# Nanobody substitutions against a DUF503 domain-containing protein

Target, a DUF503 domain-containing protein: MSLHAGILKLWLDLPENTSLKGKRQIIQPLIRQLQNRFNLSVAEAEEMDRWKTAVIGISCISNSAVVADQLLNKVLAFVTDGGFDVVIRDFQIEIMAV

Starting nanobody: EVQLVESGGGLVQPGGSLTLSCAASGFTFSRYLMAWYRQAPGKKRELVAFITTRGTTYYMDSVKGRFTISRDNAKNSVYLQMNSLRAEDTAVYYCAAKVAGRSGTSWGQGTLVTVSS

The two are predicted to dock like this:
């Protein structure tokens, strides 16, 4: 039985946001909900000084590549369905044996 | 002010195909992710597919390989090509976007797709 790491990178636009403080108020609750609801490792990276964009990295570990992929796709749906003031500009999923 | 108008729904036999269209107005279309949702009677509205501003697509598991979402920014339109239709695809299909300055998601009126054997 092999381990698989799943990585999801999200590029988000924040069209209404006008400050770094406002960005934290949008992104921190999003990150917290992803961690709590899905038990994932989540971090913001890149473009930290940009008001209208954010980059979020998300990872999981599973003994099934299919399960890892399904989990990350549920995250995509959750971010899209949620009441967050973000728009997904792009995303990338990678599943790798570790 | 935001308007989303769906069309192309209808009655089709299992295995058939339909193309849904959504014409958008009242916002800068090219800057927003566009989505298709569906709602069957007595069920929750569910996300079917979305297309990002960069053209990256997402599909729910049950429609992967059968449905294709696309957009035409010049025509302010988003499309859902539905192939190999099944009875469980029967629903009202809604075009949707989260547009800046609006509370929550903006929805169209919906277009009914019925797949009947």
């Amino acid at each position: 039985m092999s381990l698989h790491a799943g990585i999801l990178k999200l590029w988000l636009d924040l069209p209404e946001n006008t400050s770094l403080k406002g960005k934290r108020q949008i992104i921190q609750p999003l990150i917290r909900q992803l961690q709590n609801r899905f038990n994932l490792s989540v971090a913001e990276a890149e473009e930290m000084d940009r008001w209208k964009t954010a980059v979020i990295g998300i990872s999981c570990i599973s003994n099934s590549a299919v399960v890892a992929d399904q989990l990350l796709n549920k995250v995509l749906a959750f971010v899209t369905d949620g009441g967050f003031d973000v728009v997904i500009r792009d995303f990338q999923i990678e599943i790798m044996a570790v | 002010e935001v308007q989303l108008v769906e069309s192309g729904g209808g009655l089709v036999q299992p295995g058939g195909s339909l193309t849904l269209s959504c014409a958008a107005s009242g916002f800068t279309f090219s800057r927003y992710l566009m989505a298709w949702y569906r709602q069957a009677p007595g069920k929750k509205r569910e996300l079917v597919a979305f297309i990002t501003t960069r053209g990256t697509t997402y599909y729910m598991d049950s429609v992967k390989g059968r449905f294709t979402i696309s957009r035409d920014n010049a025509k302010n339109s988003v499309y859902l090509q539905m192939n190999s239709l099944r009875a469980e695809d029967t629903a009202v299909y809604y075009c949707a976007a989260k547009v800046a300055g609006r509370s929550g998601t903006s929805w169209g009126q919906g277009t009914l797709v019925t797949v009947s054997s």

However plausible, the structures and binding effects described here are all computed, not measured.

## CDR contacts around the target strand

The first step puts aspartate in place of Thr53 in the nanobody's CDR2 (numbering is sequential along each chain), which is predicted to be damaging. Either residue only grazes target Arg89, so the new negative charge finds no salt bridge. The neighbouring binder Arg54 also stops resting against Arg89.

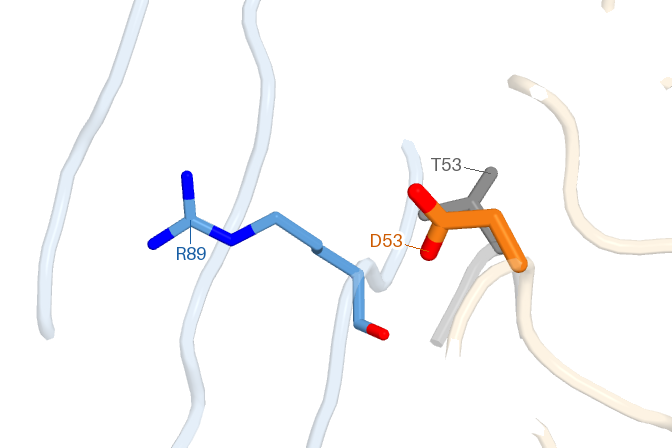
Aspartate in place of Thr53 near target Arg89, with the old side chain gray, the new one orange and the target's residues blue. In every panel, a dashed line is a polar contact in that particular model; a bond that most other predictions lack is treated as absent in the text.

Isoleucine in place of Leu33, in CDR1, is predicted to be severely damaging. The leucine only brushes target Thr80, Val87 and Ile88, yet the variant cannot be placed reliably on the target. Such light contacts do not explain so large a loss.

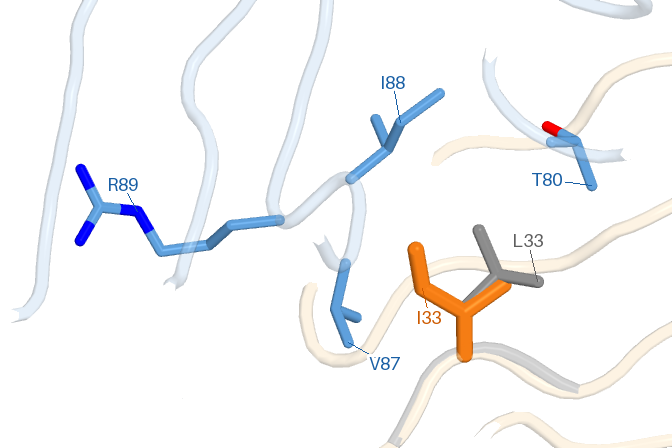
Isoleucine in place of Leu33, overlaid on the earlier pose, with target Thr80, Val87, Ile88 and Arg89.

In CDR3, serine in place of Lys98 is predicted to be damaging. The lysine hydrogen-bonds to the backbone of target Gly82 and Phe84. Serine, probably too short to span that distance, makes only glancing contact with target Thr80 and Val87.

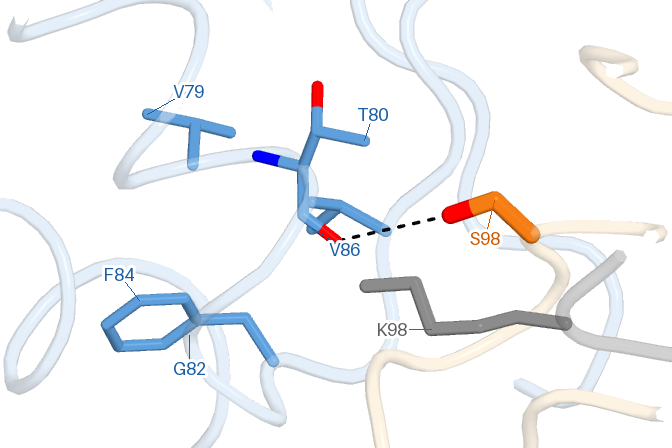
Serine in place of Lys98, with target Thr80, Gly82 and Phe84.

## CDR2 across the helix and strand

With valine in place of Tyr58, the predicted effect is severely damaging. The tyrosine lies against Asn73 and Leu76 on the target helix, whereas the variant has no dependable binding position. A short, branched side chain may be unable to cover the surface that the ring does.

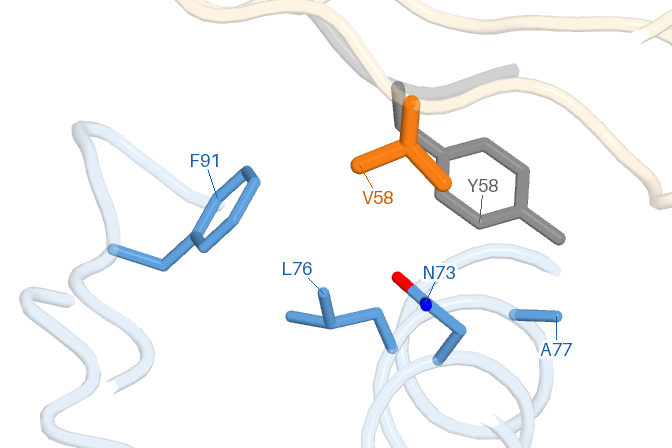
Valine in place of Tyr58, with target Asn73, Leu76, Ala77 and Phe91.

Arginine in place of Thr52 is predicted to be highly damaging. The threonine hydrogen-bonds to the backbone of target Arg89 and sits against Arg89 and Asp90. The variant's placement is uncertain, plausibly because a long, charged side chain does not fit so close to the strand.

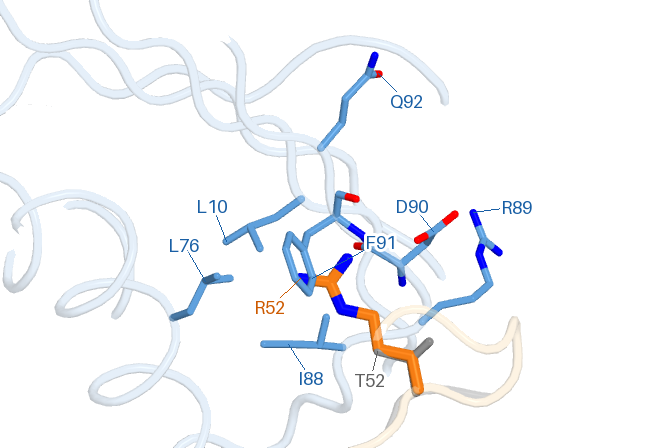
Arginine in place of Thr52, overlaid on the earlier pose, with target Ile88 through Gln92.

The next step combines isoleucine in place of Thr52, asparagine in place of Tyr58 and histidine in place of Lys98. The set is predicted to be severely damaging, and no convincing complex emerges. It removes a hydroxyl from beside the target strand, a ring from the helix and an amine from beside target Gly82 and Phe84, but their shares of the loss cannot be separated.

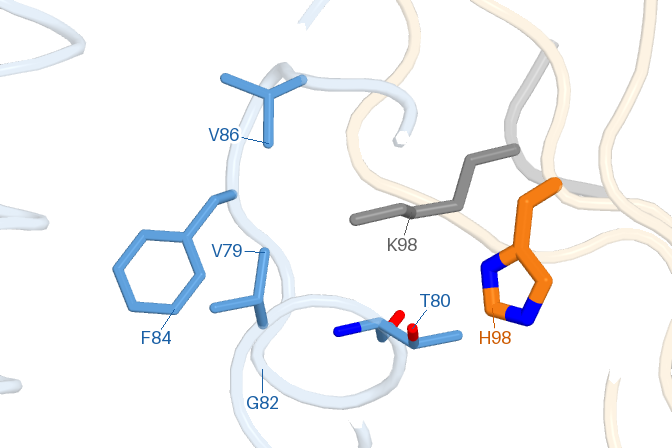
Histidine in place of Lys98, with target Thr80, Gly82 and Phe84.

Putting serine in place of Phe50 is predicted to be very damaging. The phenylalanine ring spans target Leu76 and Thr80 on the helix and Phe91 on the strand. Without it the nanobody has no reliable placement, which suggests that this largely nonpolar patch needs more cover than a small polar residue gives.

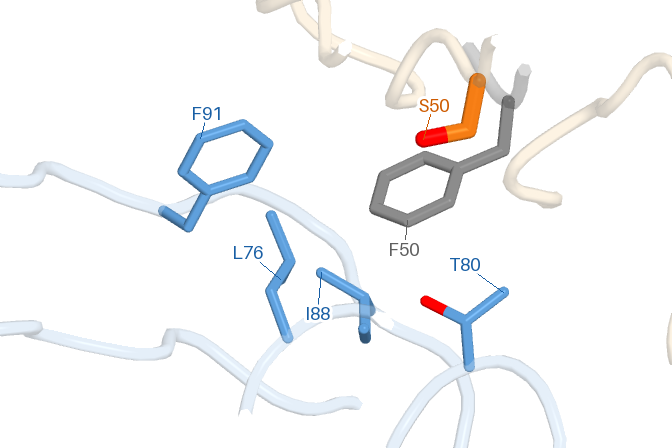
Serine in place of Phe50, with target Leu76, Thr80, Ile88 and Phe91.

Aspartate in place of both Arg54 and Thr56, with asparagine in place of Tyr58, is predicted to be severely damaging. Removing binder Arg54 should ease repulsion from target Arg89, but Arg54 also touches target Asp90, to which binder Thr56 hydrogen-bonds. Two new carboxylates may repel Asp90, and losing the tyrosine ring may contribute. The variant's binding position is unresolved.

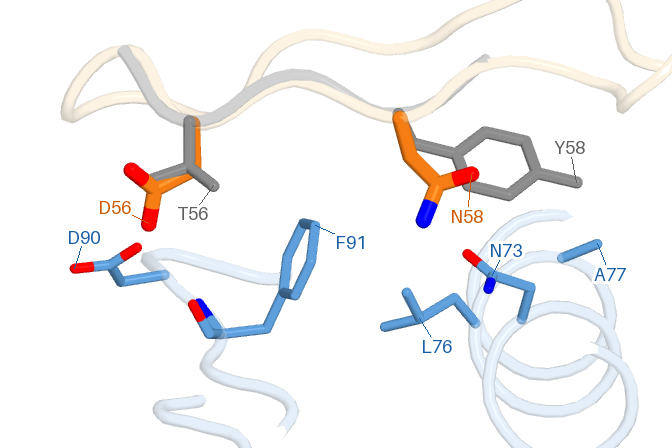
Asparagine in place of Tyr58 and aspartate in place of Thr56, overlaid on the earlier pose, with target Asn73, Leu76, Asp90 and Phe91.

Serine in place of Thr56 is predicted to be advantageous, and this variant replaces the starting sequence as the working design. Serine keeps both the hydrogen bond to target Asp90 and the contact with Phe91. The threonine methyl group therefore seems dispensable, although the contacts do not show why removing it helps.

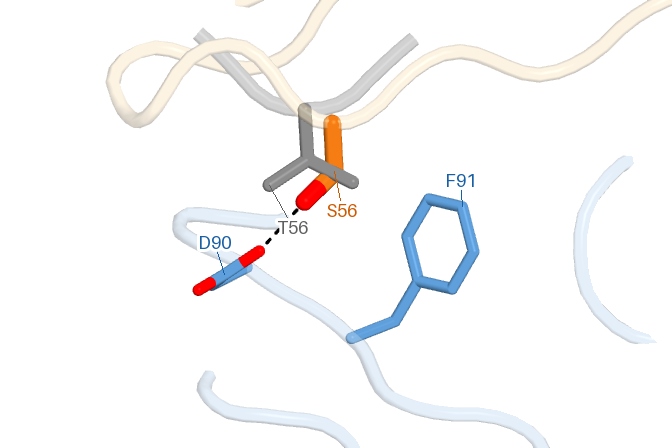
Serine in place of Thr56, with target Asp90 and Phe91.

## The target loops and adjoining strand

For arginine in place of Lys98, the predicted effect is damaging. Arginine retains the hydrogen bond to the backbone of target Phe84 and adds a salt bridge with Asp85, but gives up the bond to Gly82. Its broader charged tip may fit less well here, a cost that the new ion pair apparently does not repay.

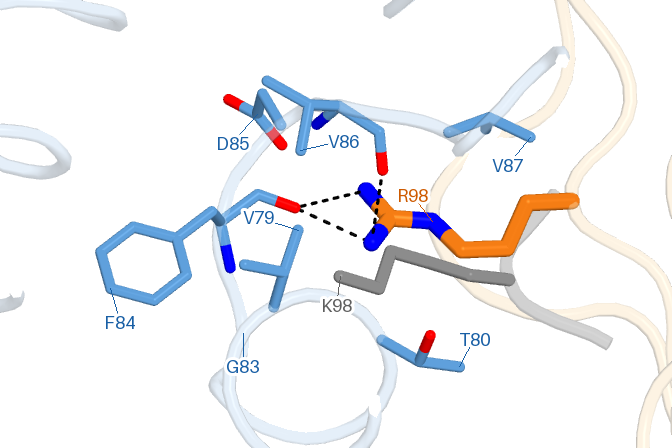
Arginine in place of Lys98, with target Gly83, Phe84 and Asp85.

Together, glutamine in place of Thr52, tryptophan in place of Ser56 and threonine in place of Ala100 are predicted to be highly damaging. In the working design, the two small CDR2 residues hydrogen-bond to the target strand, while the alanine touches target Pro15. The variant cannot be positioned with confidence. Crowding along the strand is a plausible cause, though no substitution is isolated.

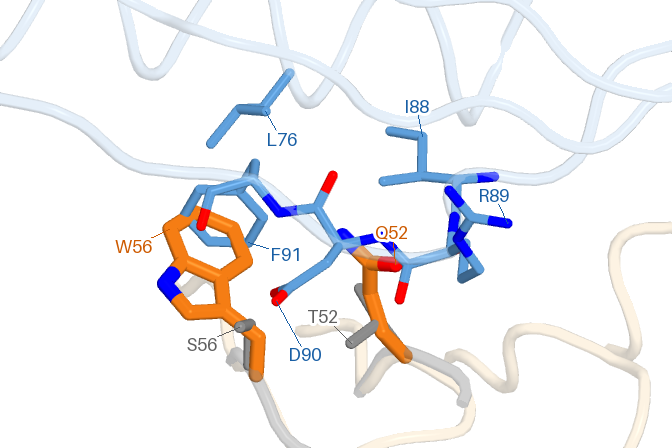
Glutamine in place of Thr52 and tryptophan in place of Ser56, overlaid on the earlier pose, with target Ile88 through Phe91.

Serine in place of Gly101, in CDR3, is predicted to be advantageous and joins Ser56 in the working design. The glycine backbone hydrogen-bonds to target Glu16, whereas serine rests against that residue. Binder Lys98 also loses its bonds to target Gly82 and Phe84. The loop may settle differently, but these contacts do not account for the gain.

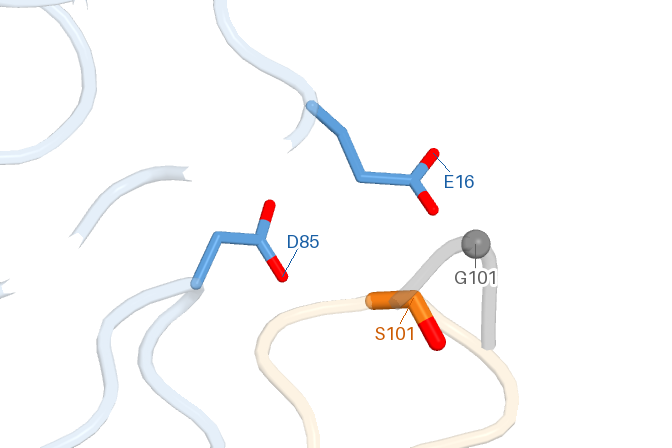
Serine in place of Gly101, with target Glu16 and Asp85.

Serine in place of Arg102 is predicted to be tolerated, with essentially no change, and the working design stays as it is. The arginine only skims target Asp85, and serine has no lasting target contact. Binder Ala100 loses its contact with Asp85 at no evident cost.

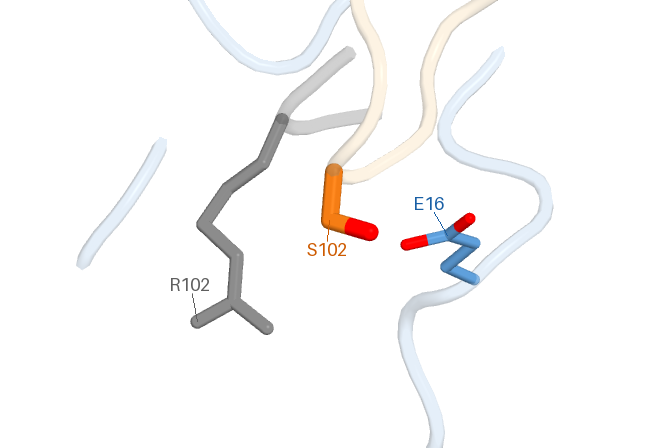
Serine in place of Arg102, with target Glu16.

With alanine in place of Val99, the predicted effect is neutral, and the substitution is not carried forward. Both side chains just brush target Val87, so the extra bulk of valine seems to add little. Binder Ala100 again parts from target Asp85.

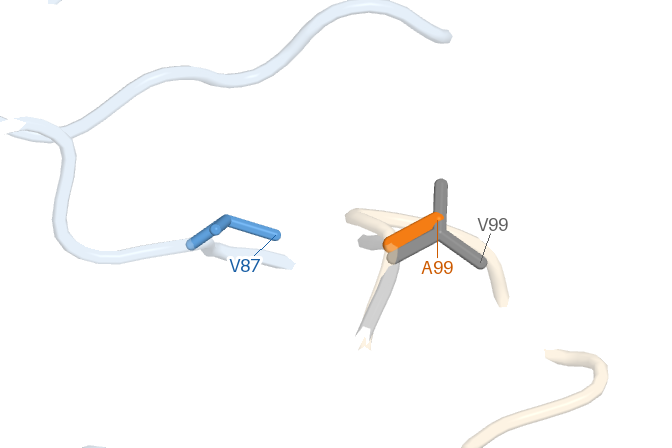
Alanine in place of Val99, with target Val87.

## The CDR2 and CDR3 surfaces

Tryptophan in place of Thr52 is predicted to be severely damaging. The threonine nestles against target Ile88, Arg89 and Phe91 while bonding to the Arg89 backbone. The variant lacks a credible bound arrangement, probably because the indole ring is far too large for this space.

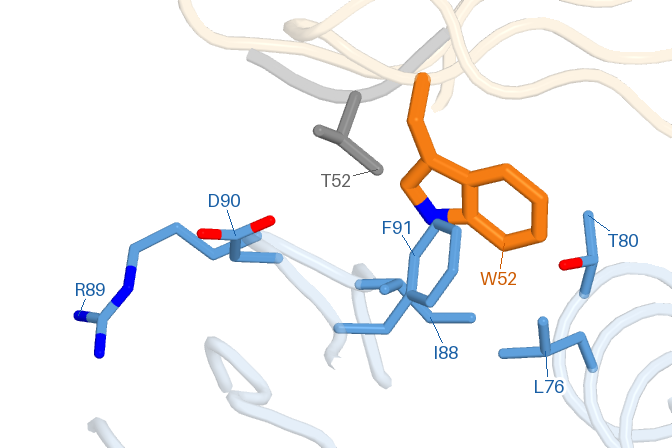
Tryptophan in place of Thr52, with target Ile88, Arg89, Asp90 and Phe91.

A step with lysine in place of Arg54 and isoleucine in place of both Val99 and Ser101 is predicted to be damaging. The lysine still touches target Asp90 but no longer meets the like-charged Arg89. Binder position 99 shifts its faint contact from target Val87 to Pro15, and position 101 moves from target Glu16 to Asp85. Which change is responsible remains unclear.

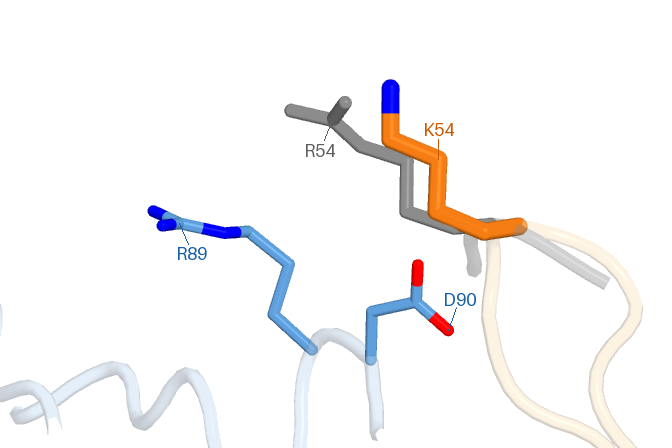
Lysine in place of Arg54, with target Arg89 and Asp90.

Asparagine in place of Tyr58, serine in place of Ala100 and asparagine in place of Ser101 are jointly predicted to be damaging. Binder Asn58 hydrogen-bonds to target Asn73 and still touches Leu76, but loses Ala77. Of the alanine's contacts with target Pro15, Asp85, Val86 and Val87, serine keeps only Pro15, while position 101 trades target Glu16 for Asp85. The lost packing may outweigh the new contacts, which include binder Leu33 with target Thr80 and binder Asp61 with target Gln70.

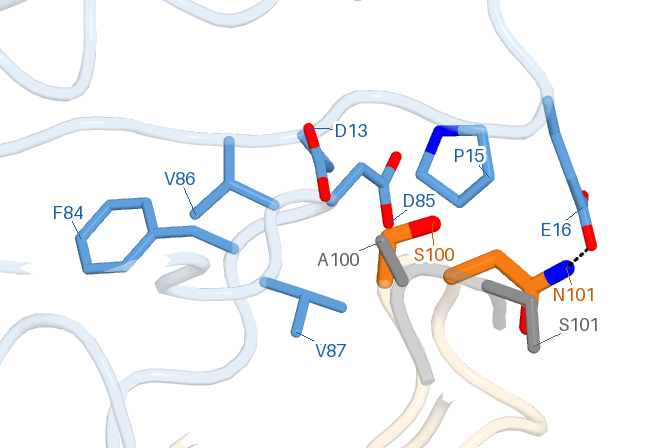
Serine in place of Ala100 and asparagine in place of Ser101, with target Pro15, Glu16, Asp85, Val86 and Val87.

Valine in place of Thr52 is predicted to be damaging. Nearly identical in shape, valine preserves the contacts with target Ile88, Arg89 and Phe91, but the hydrogen bond to the Arg89 backbone disappears. This points to a role for the threonine hydroxyl, although binder Ala100 also loses touch with target Asp85.

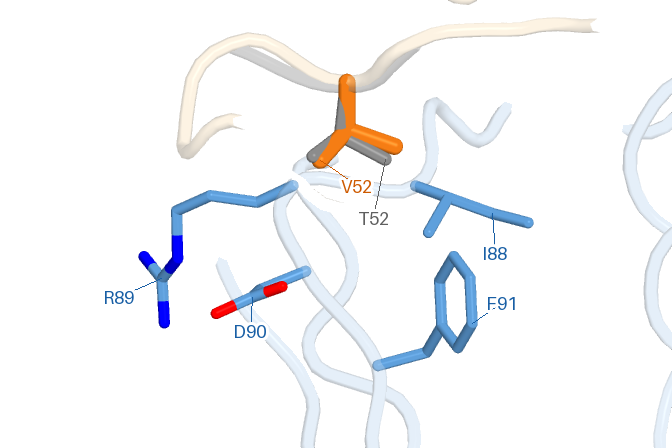
Valine in place of Thr52, with target Ile88, Arg89, Asp90 and Phe91.

Serine in place of both Val99 and Arg102, with isoleucine in place of Ala100, is predicted to be advantageous, and all three enter the working design. The isoleucine leaves the alanine's partners to lie against target Asp13, while the new serines touch the target only lightly. Binder Ser103 gains a backbone hydrogen bond to target Glu16, binder Leu33 closes on target Ile88, and binder Lys98 shifts its packing from target Thr80 to Val87. The gain may come from a repositioned CDR3 and belongs to the set as a whole.

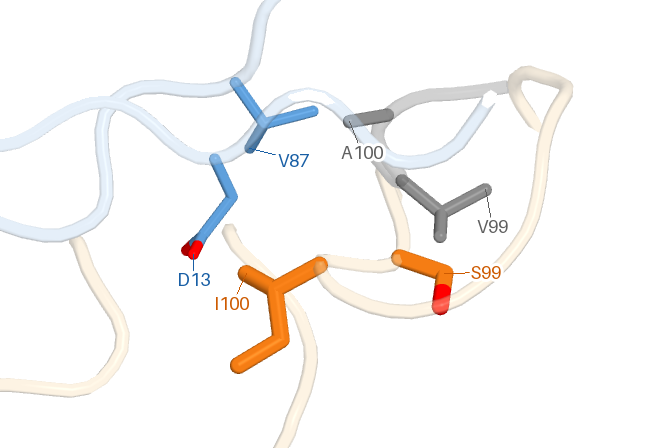
Isoleucine in place of Ala100 and serine in place of Val99, with the old binder overlaid on the new pose, near target Asp13 and Val87.

## The whole interface

The best design overall carries Ser56, Ser99, Ile100, Ser101 and Ser102, and is predicted to be a large improvement on the start.

Final nanobody: EVQLVESGGGLVQPGGSLTLSCAASGFTFSRYLMAWYRQAPGKKRELVAFITTRGSTYYMDSVKGRFTISRDNAKNSVYLQMNSLRAEDTAVYYCAAKSISSSGTSWGQGTLVTVSS

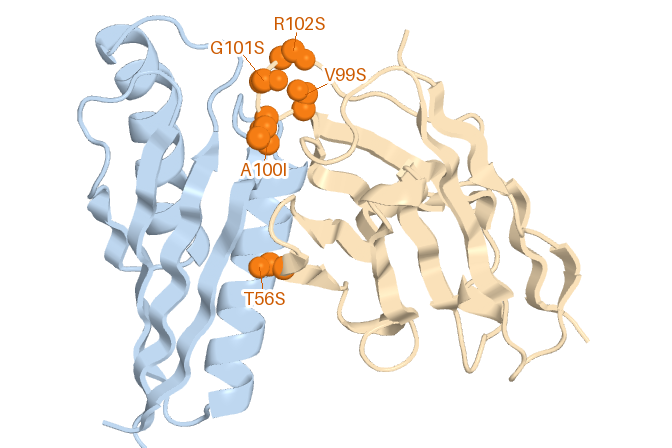
The final complex, with the target pale blue, the binder pale orange and side chains that differ from the start as orange spheres.

On the target helix, the predictions favor keeping the binder's aromatic residues, with Phe50 over target Thr80 and the adjacent strand's Phe91, and Tyr58 along target Asn73, Leu76 and Ala77. Framework residues add contacts that no step tests: Tyr37 hydrogen-bonds to target Asp81, Leu47 covers target Ala77 and Thr80, and Lys64 forms a salt bridge with target Asp69.

Along the strand, they favor small hydroxyl-bearing side chains, with Thr52 bonding to the backbone of target Arg89 and Ser56 to target Asp90. Binder Leu33 and Thr53 both fare better than their tested replacements. In CDR3, they favor lysine at 98 over serine or arginine, followed by a serine-rich loop that brings Ile100 to target Asp13 and Ser103 to target Glu16.

The predictions argue against adding bulk or removing the hydroxyl at binder position 52, shrinking the rings at 50 and 58, and placing acidic side chains in CDR2 near target Arg89 and Asp90.